# Mutating a nanobody against a YlxR domain-containing protein

The target was a YlxR domain-containing protein from Bacillota.

Target sequence: MKVKKIPQRSCIGCGTKKDKKDLIRIVRTPDGDIVLDRTGKKAGRGAYVCDDPSCIQKAFASKSLERAFDIPVSKECKDALLEELKKS

Starting nanobody, numbered sequentially rather than by an antibody scheme: ELQLVESGGGLVQAGGSLTVSCAASGFTIRYYFMGWSRQAPGKERELVAYITTVGTTKYEDTVKGRFTISRDNAKNTLYLQMNSLKPEDTAMYYCARVASAILKPTYWGQGTQVTVSG

All structures and outcomes here were computational predictions, untested by experiment.

## Design 1: Ala101Leu

Ala101, in the binder's CDR3, lay against target Ile34 and shared a backbone hydrogen bond with target Ser74. Leucine reduced predicted binding. The complex could not be modelled reliably, so crowding by the larger side chain was only a guess.

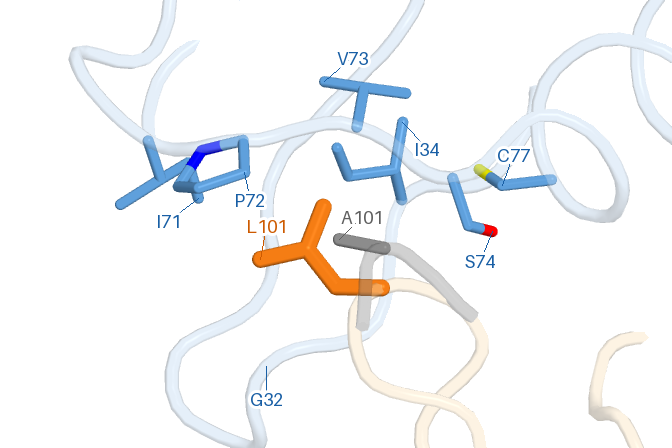
Ala101Leu, with the old side chain gray, the new one orange, and target residues including Ile34, Ile71 and Ser74 blue. In every panel, a dashed line is a polar contact in that particular model; the text follows the consensus of the predictions, so the two can differ.

## Design 2: Ile29Leu/Ala99Asn/Lys104Ala

Binder Ile29 (CDR1) and Lys104 (CDR3) had no lasting target contacts, while Ala99 (CDR3) grazed target Gly32 and Asp33. This design was predicted to bind more weakly. No dependable binding geometry emerged, and no single mutation could be blamed.

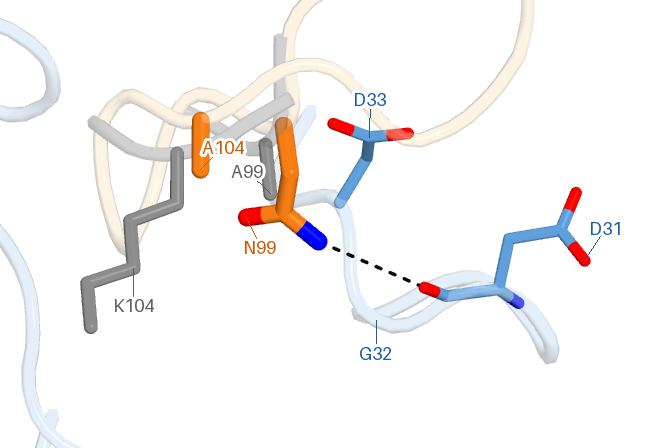
Ala99Asn and Lys104Ala with target Asp31, Gly32 and Asp33.

## Design 3: Tyr50Phe

Tyr50 in CDR2 only brushed Glu76, on a target helix. With phenylalanine, predicted affinity was much higher, and this design replaced the start as the baseline.

Phe50 settled against Glu76, as did binder Lys58. Binder Ile102 reached target Pro72, while binder Arg97 lost its salt bridge to target Asp33. Burying a hydroxyl costs its hydrogen bonds to water, so removing it may have let the ring sit closer to the glutamate's nonpolar stem.

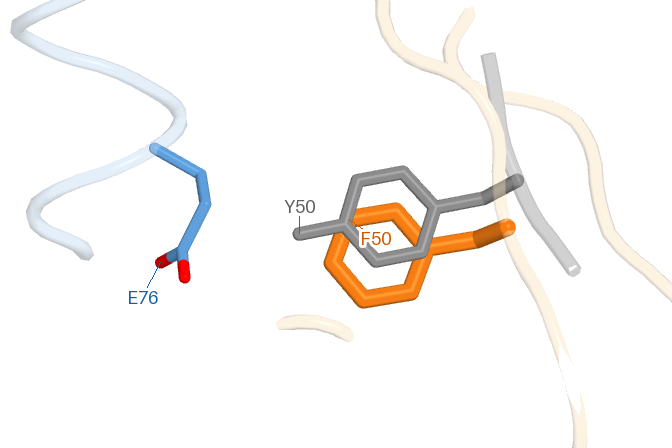
Tyr50Phe with target Glu76.

## Design 4: Ala101Phe

Binder Ala101 now paired its backbone with target Gly32 and Ser74 and still touched Ile34. Phenylalanine sharply reduced predicted binding. It contacted target Gly32, Asp33, Ile34 and Ile71, but the backbone bond to Gly32 disappeared, and binder Ser100 traded its hydrogen bond to Ile34 for one to Asp33. The ring probably gained its contacts by displacing the loop.

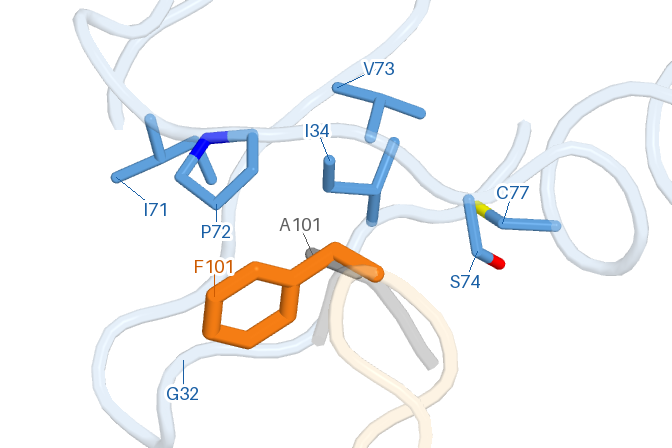
Ala101Phe with target Gly32, Ile34, Ile71 and Ser74.

## Design 5: Lys58Asn

Lys58 in CDR2 rested on target Glu76. Predicted binding was essentially unchanged by asparagine, and lysine stayed. The shorter side chain scarcely reached Glu76, suggesting that this contact contributed little.

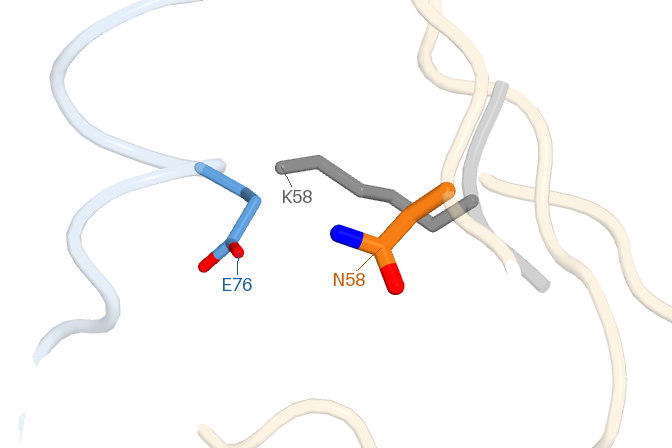
Lys58Asn with target Glu76.

## Design 6: Ala99Asp

Binder Ala99 sat against target Gly32. Aspartate was predicted to weaken binding. It formed a salt bridge with target Arg28, but binder Ser100 lost hydrogen bonds to target Asp33 and Ile34. A negative charge beside target Asp31 and Asp33 may have cost more than the bridge returned.

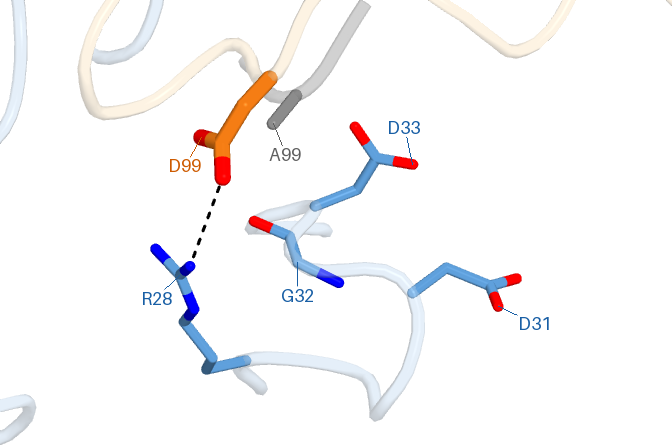
Ala99Asp with target Arg28, Asp31, Gly32 and Asp33.

## Design 7: Val54Pro/Ser100Lys/Ala101Thr

Val54 in CDR2 touched Ala80 and Glu83 on the target helix. Binder Ser100 hydrogen-bonded to target Asp33, Ile34 and Ser74, and Ala101 to target Gly32 and Ser74. Predicted affinity was lower.

Pro54 kept the helix contacts, but Lys100 lacked the bond to Ile34, and Thr101 lost the one to Gly32 while reaching target Ile71. A poorer CDR3 fit was plausible, though the three effects could not be separated.

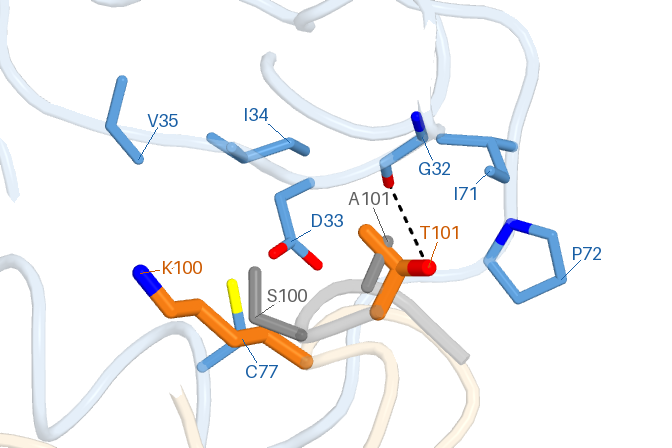
Ser100Lys and Ala101Thr with target Gly32, Asp33, Ile34 and Ile71.

## Design 8: Phe50Tyr/Ala99Asn/Thr106Lys

Binder Phe50 and Ala99 leaned on target Glu76 and Gly32, respectively, and Thr106 in CDR3 skimmed target Asp31. The combination was predicted to bind far more weakly.

Lys106 hydrogen-bonded to the Asp31 backbone, but Tyr50 and Asn99 made only glancing contacts. Restoring the hydroxyl reversed design 3 and probably explained much of the loss.

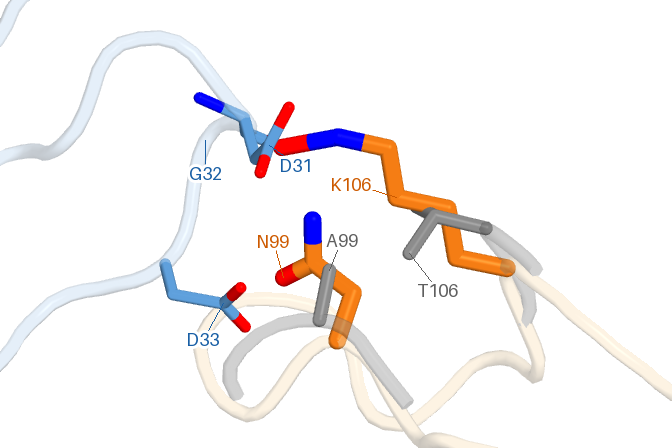
Ala99Asn and Thr106Lys with target Asp31, Gly32 and Asp33.

## Design 9: Phe33Trp

Phe33 in the binder's CDR1 covered target Glu76, Cys77 and Ala80. Predicted binding was greatly reduced with tryptophan. There was no trustworthy structure to inspect, but the double ring may have been too large for this patch of helix.

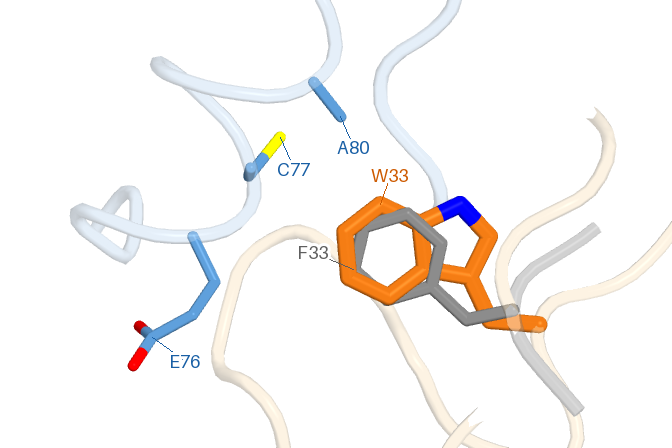
Phe33Trp with target Glu76, Cys77 and Ala80.

## Design 10: Tyr31Asn/Val54Ile/Ala99Asn

Binder Tyr31 (CDR1) had no stable target contact, Val54 met target Ala80 and Glu83, and Ala99 met target Gly32. Predicted binding improved, and all three mutations entered the baseline.

Asn31 stayed out of the interface, and Ile54 kept valine's partners. Asn99 hydrogen-bonded to the Gly32 backbone, while binder Ser100 lost its bond to target Ile34. The new bond may have helped, but Ala99Asn was never tested alone and had also appeared in two inferior designs.

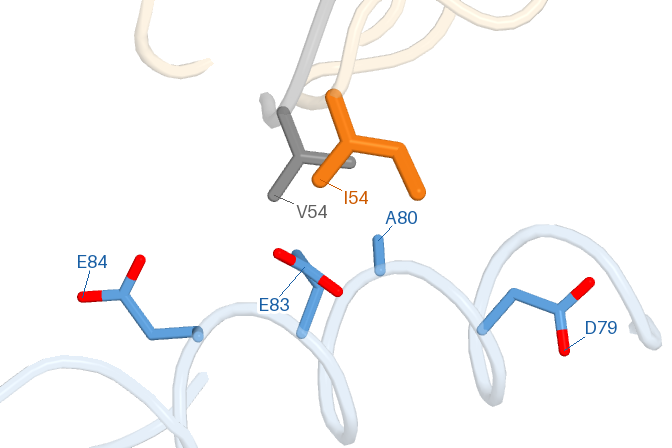
Val54Ile with target Asp79, Ala80, Glu83 and Glu84.

## Design 11: Leu103Arg

Leu103 in CDR3 lay across target Ser74 and Glu76. Arginine gave a much lower predicted affinity. It kept the Ser74 contact and formed a salt bridge with Glu76, so the contacts alone did not explain the drop. Stripping water from the charged group may have cost more than the pairing gained.

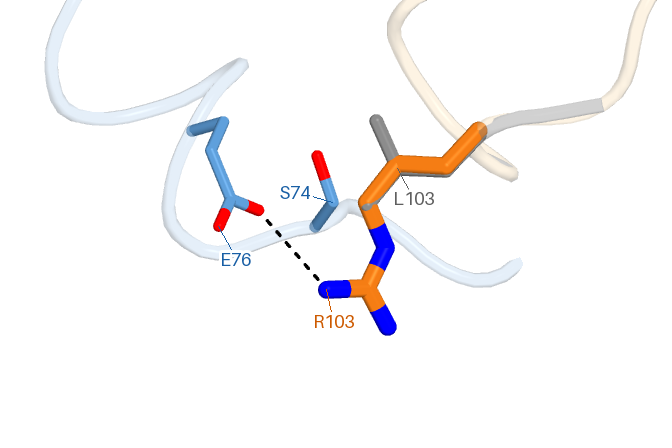
Leu103Arg with target Ser74 and Glu76.

## Design 12: Ser100Asn

Binder Ser100 touched target Cys77 and bonded through its backbone to target Asp33 and Ser74. Asparagine was predicted to strengthen binding and was carried forward. It kept those contacts, pressed against Asp33 and recovered the hydrogen bond to the backbone of target Ile34. Its longer amide probably reached the target strand more easily than serine's hydroxyl.

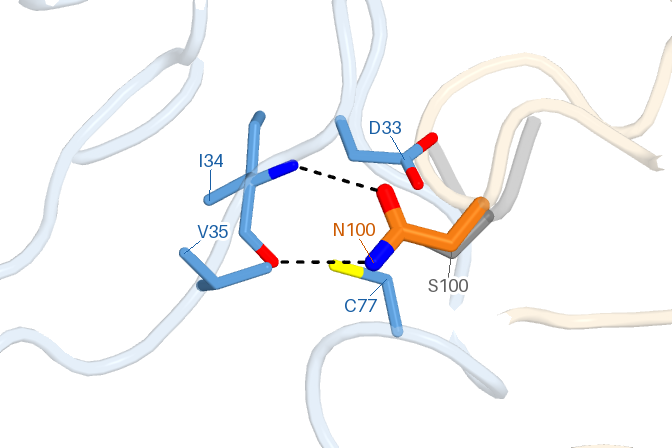
Ser100Asn with target Asp33, Ile34, Val35 and Cys77.

## Design 13: Arg97Lys

Arg97 in CDR3 formed a salt bridge with target Asp31. Lysine left predicted affinity about level, and the baseline kept arginine. Lys97 made only marginal contact with Asp31, so the bridge appeared dispensable.

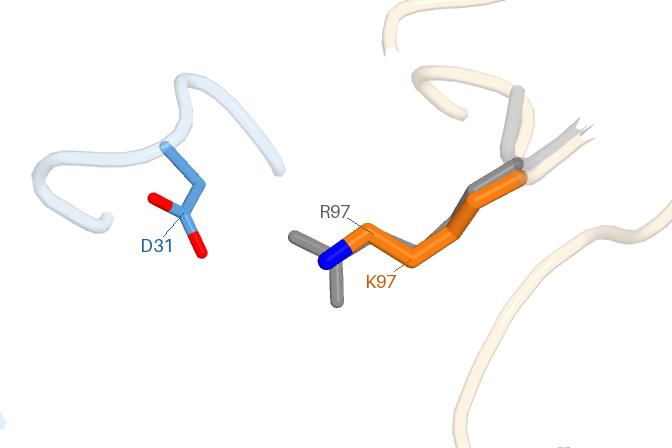
Arg97Lys with target Asp31.

## Design 14: Phe50Tyr/Asn100Ser/Thr106Lys

Binder Phe50 rested on target Glu76, Asn100 bonded to target Asp33, Ile34 and Ser74, and Thr106 had no persistent contact. Predicted binding fell steeply.

Tyr50 hydrogen-bonded to Glu76, and Lys106 gained a hydrogen bond and a salt bridge with target Asp31. However, Ser100 lost the Asp33 and Ile34 bonds, and binder Thr52 and Lys58 no longer packed against Glu76. Undoing two individually favorable mutations probably outweighed the new polar contacts.

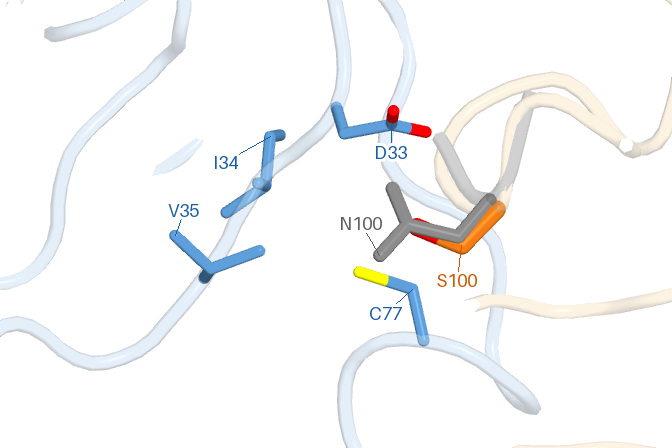
Asn100Ser with target Asp33, Ile34, Val35 and Cys77.

## Design 15: Phe50Met

The ring of binder Phe50 lay on target Glu76. Methionine made no clear difference to predicted binding and was not adopted. It touched Glu76 only lightly, which suggested that lacking tyrosine's hydroxyl mattered more here than close packing or aromaticity.

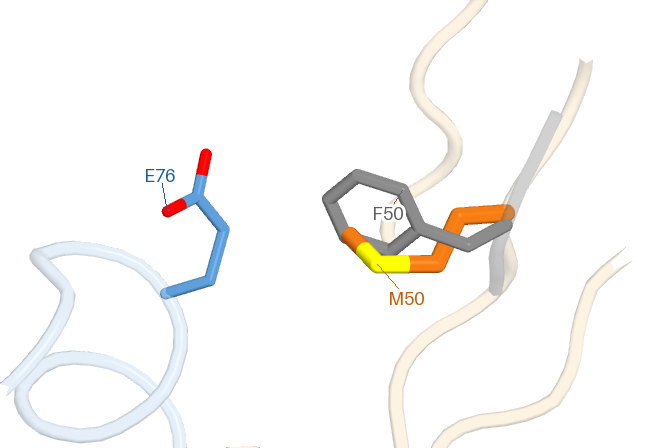
Phe50Met with target Glu76.

## Design 16: Ile54Met/Arg97Asn/Ala101His

Binder Ile54 contacted target Ala80 and Glu83, Arg97 paired with target Asp31, and Ala101 met target Ile34 and Ser74. This design was predicted to bind much more weakly.

Met54 added target Asp79, Asn97 left the interface, and His101 hydrogen-bonded to the backbones of target Gly32 and Pro72. Binder Phe33 lost target Cys77. Bulk at position 101 was the likeliest cause, given designs 1 and 4, but was not isolated here.

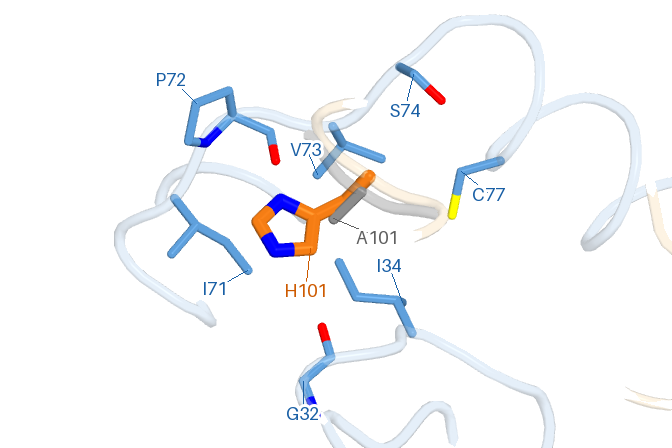
Ala101His with target Gly32, Ile34, Ile71, Pro72 and Ser74.

## Design 17: Lys58Asp

Binder Lys58 by now formed a salt bridge with target Glu76. Predicted affinity held roughly steady with aspartate, and lysine was retained. Asp58 put a like charge near Glu76, while binder Ile54 picked up target Asp79. Water may have screened the charges, consistent with the tolerance seen in design 5.

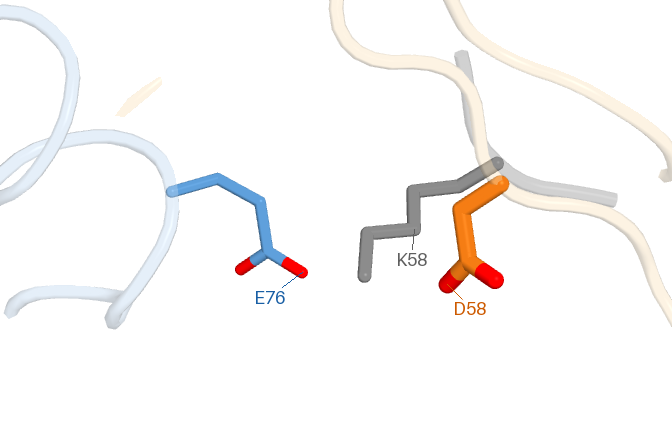
Lys58Asp with target Glu76.

## Design 18: Ile54Val

Binder Ile54 sat on target Ala80 and Glu83. Returning to valine left predicted binding much the same, so the baseline stood. Valine kept both partners, although binder Thr52 lost target Glu76 and binder Ala101 lost target Ile34. Isoleucine's extra carbon had therefore probably contributed little to design 10.

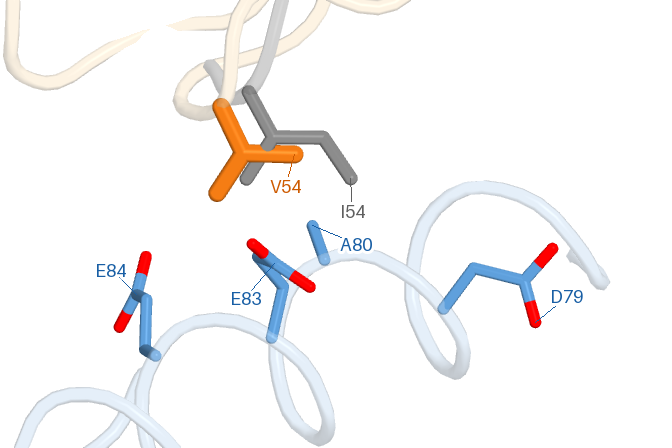
Ile54Val with target Asp79, Ala80, Glu83 and Glu84.

## The final design and what the predictions favored

Design 12 was the best overall, carrying Tyr31Asn/Tyr50Phe/Val54Ile/Ala99Asn/Ser100Asn. It had a confidently modelled interface and was predicted to bind far more tightly than the start.

Final sequence: ELQLVESGGGLVQAGGSLTVSCAASGFTIRNYFMGWSRQAPGKERELVAFITTIGTTKYEDTVKGRFTISRDNAKNTLYLQMNSLKPEDTAMYYCARVNNAILKPTYWGQGTQVTVSG

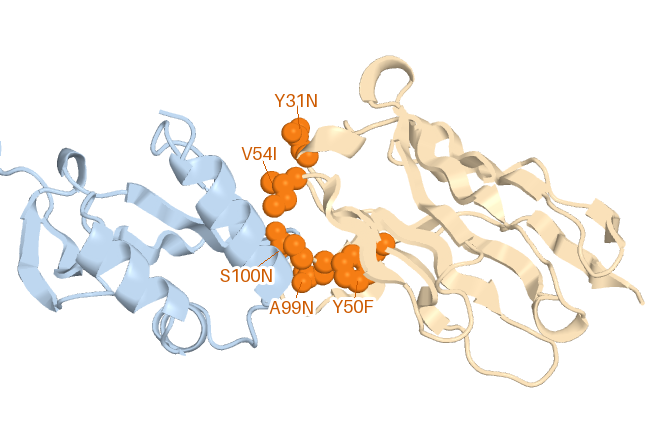
The final complex, with the target pale blue, the binder pale orange and the side chains that differ from the start as orange spheres.

Against the target helix bearing Glu76, Cys77 and Ala80, the predictions favored nonpolar binder side chains: phenylalanine at 33, phenylalanine or methionine at 50, and valine or isoleucine at 54, with leucine at 103 beside target Ser74. Along target Gly32 to Ile34, they favored a compact CDR3 that hydrogen-bonded to the backbone, with asparagine at 100, alanine at 101 and, less certainly, asparagine at 99.

The predictions argued against tryptophan at binder position 33, tyrosine at 50, aspartate at 99, bulk at 101 and arginine at 103. Although the site was acidic, salt bridges from binder positions 58 and 97 appeared optional, and added contacts did not reliably raise predicted affinity.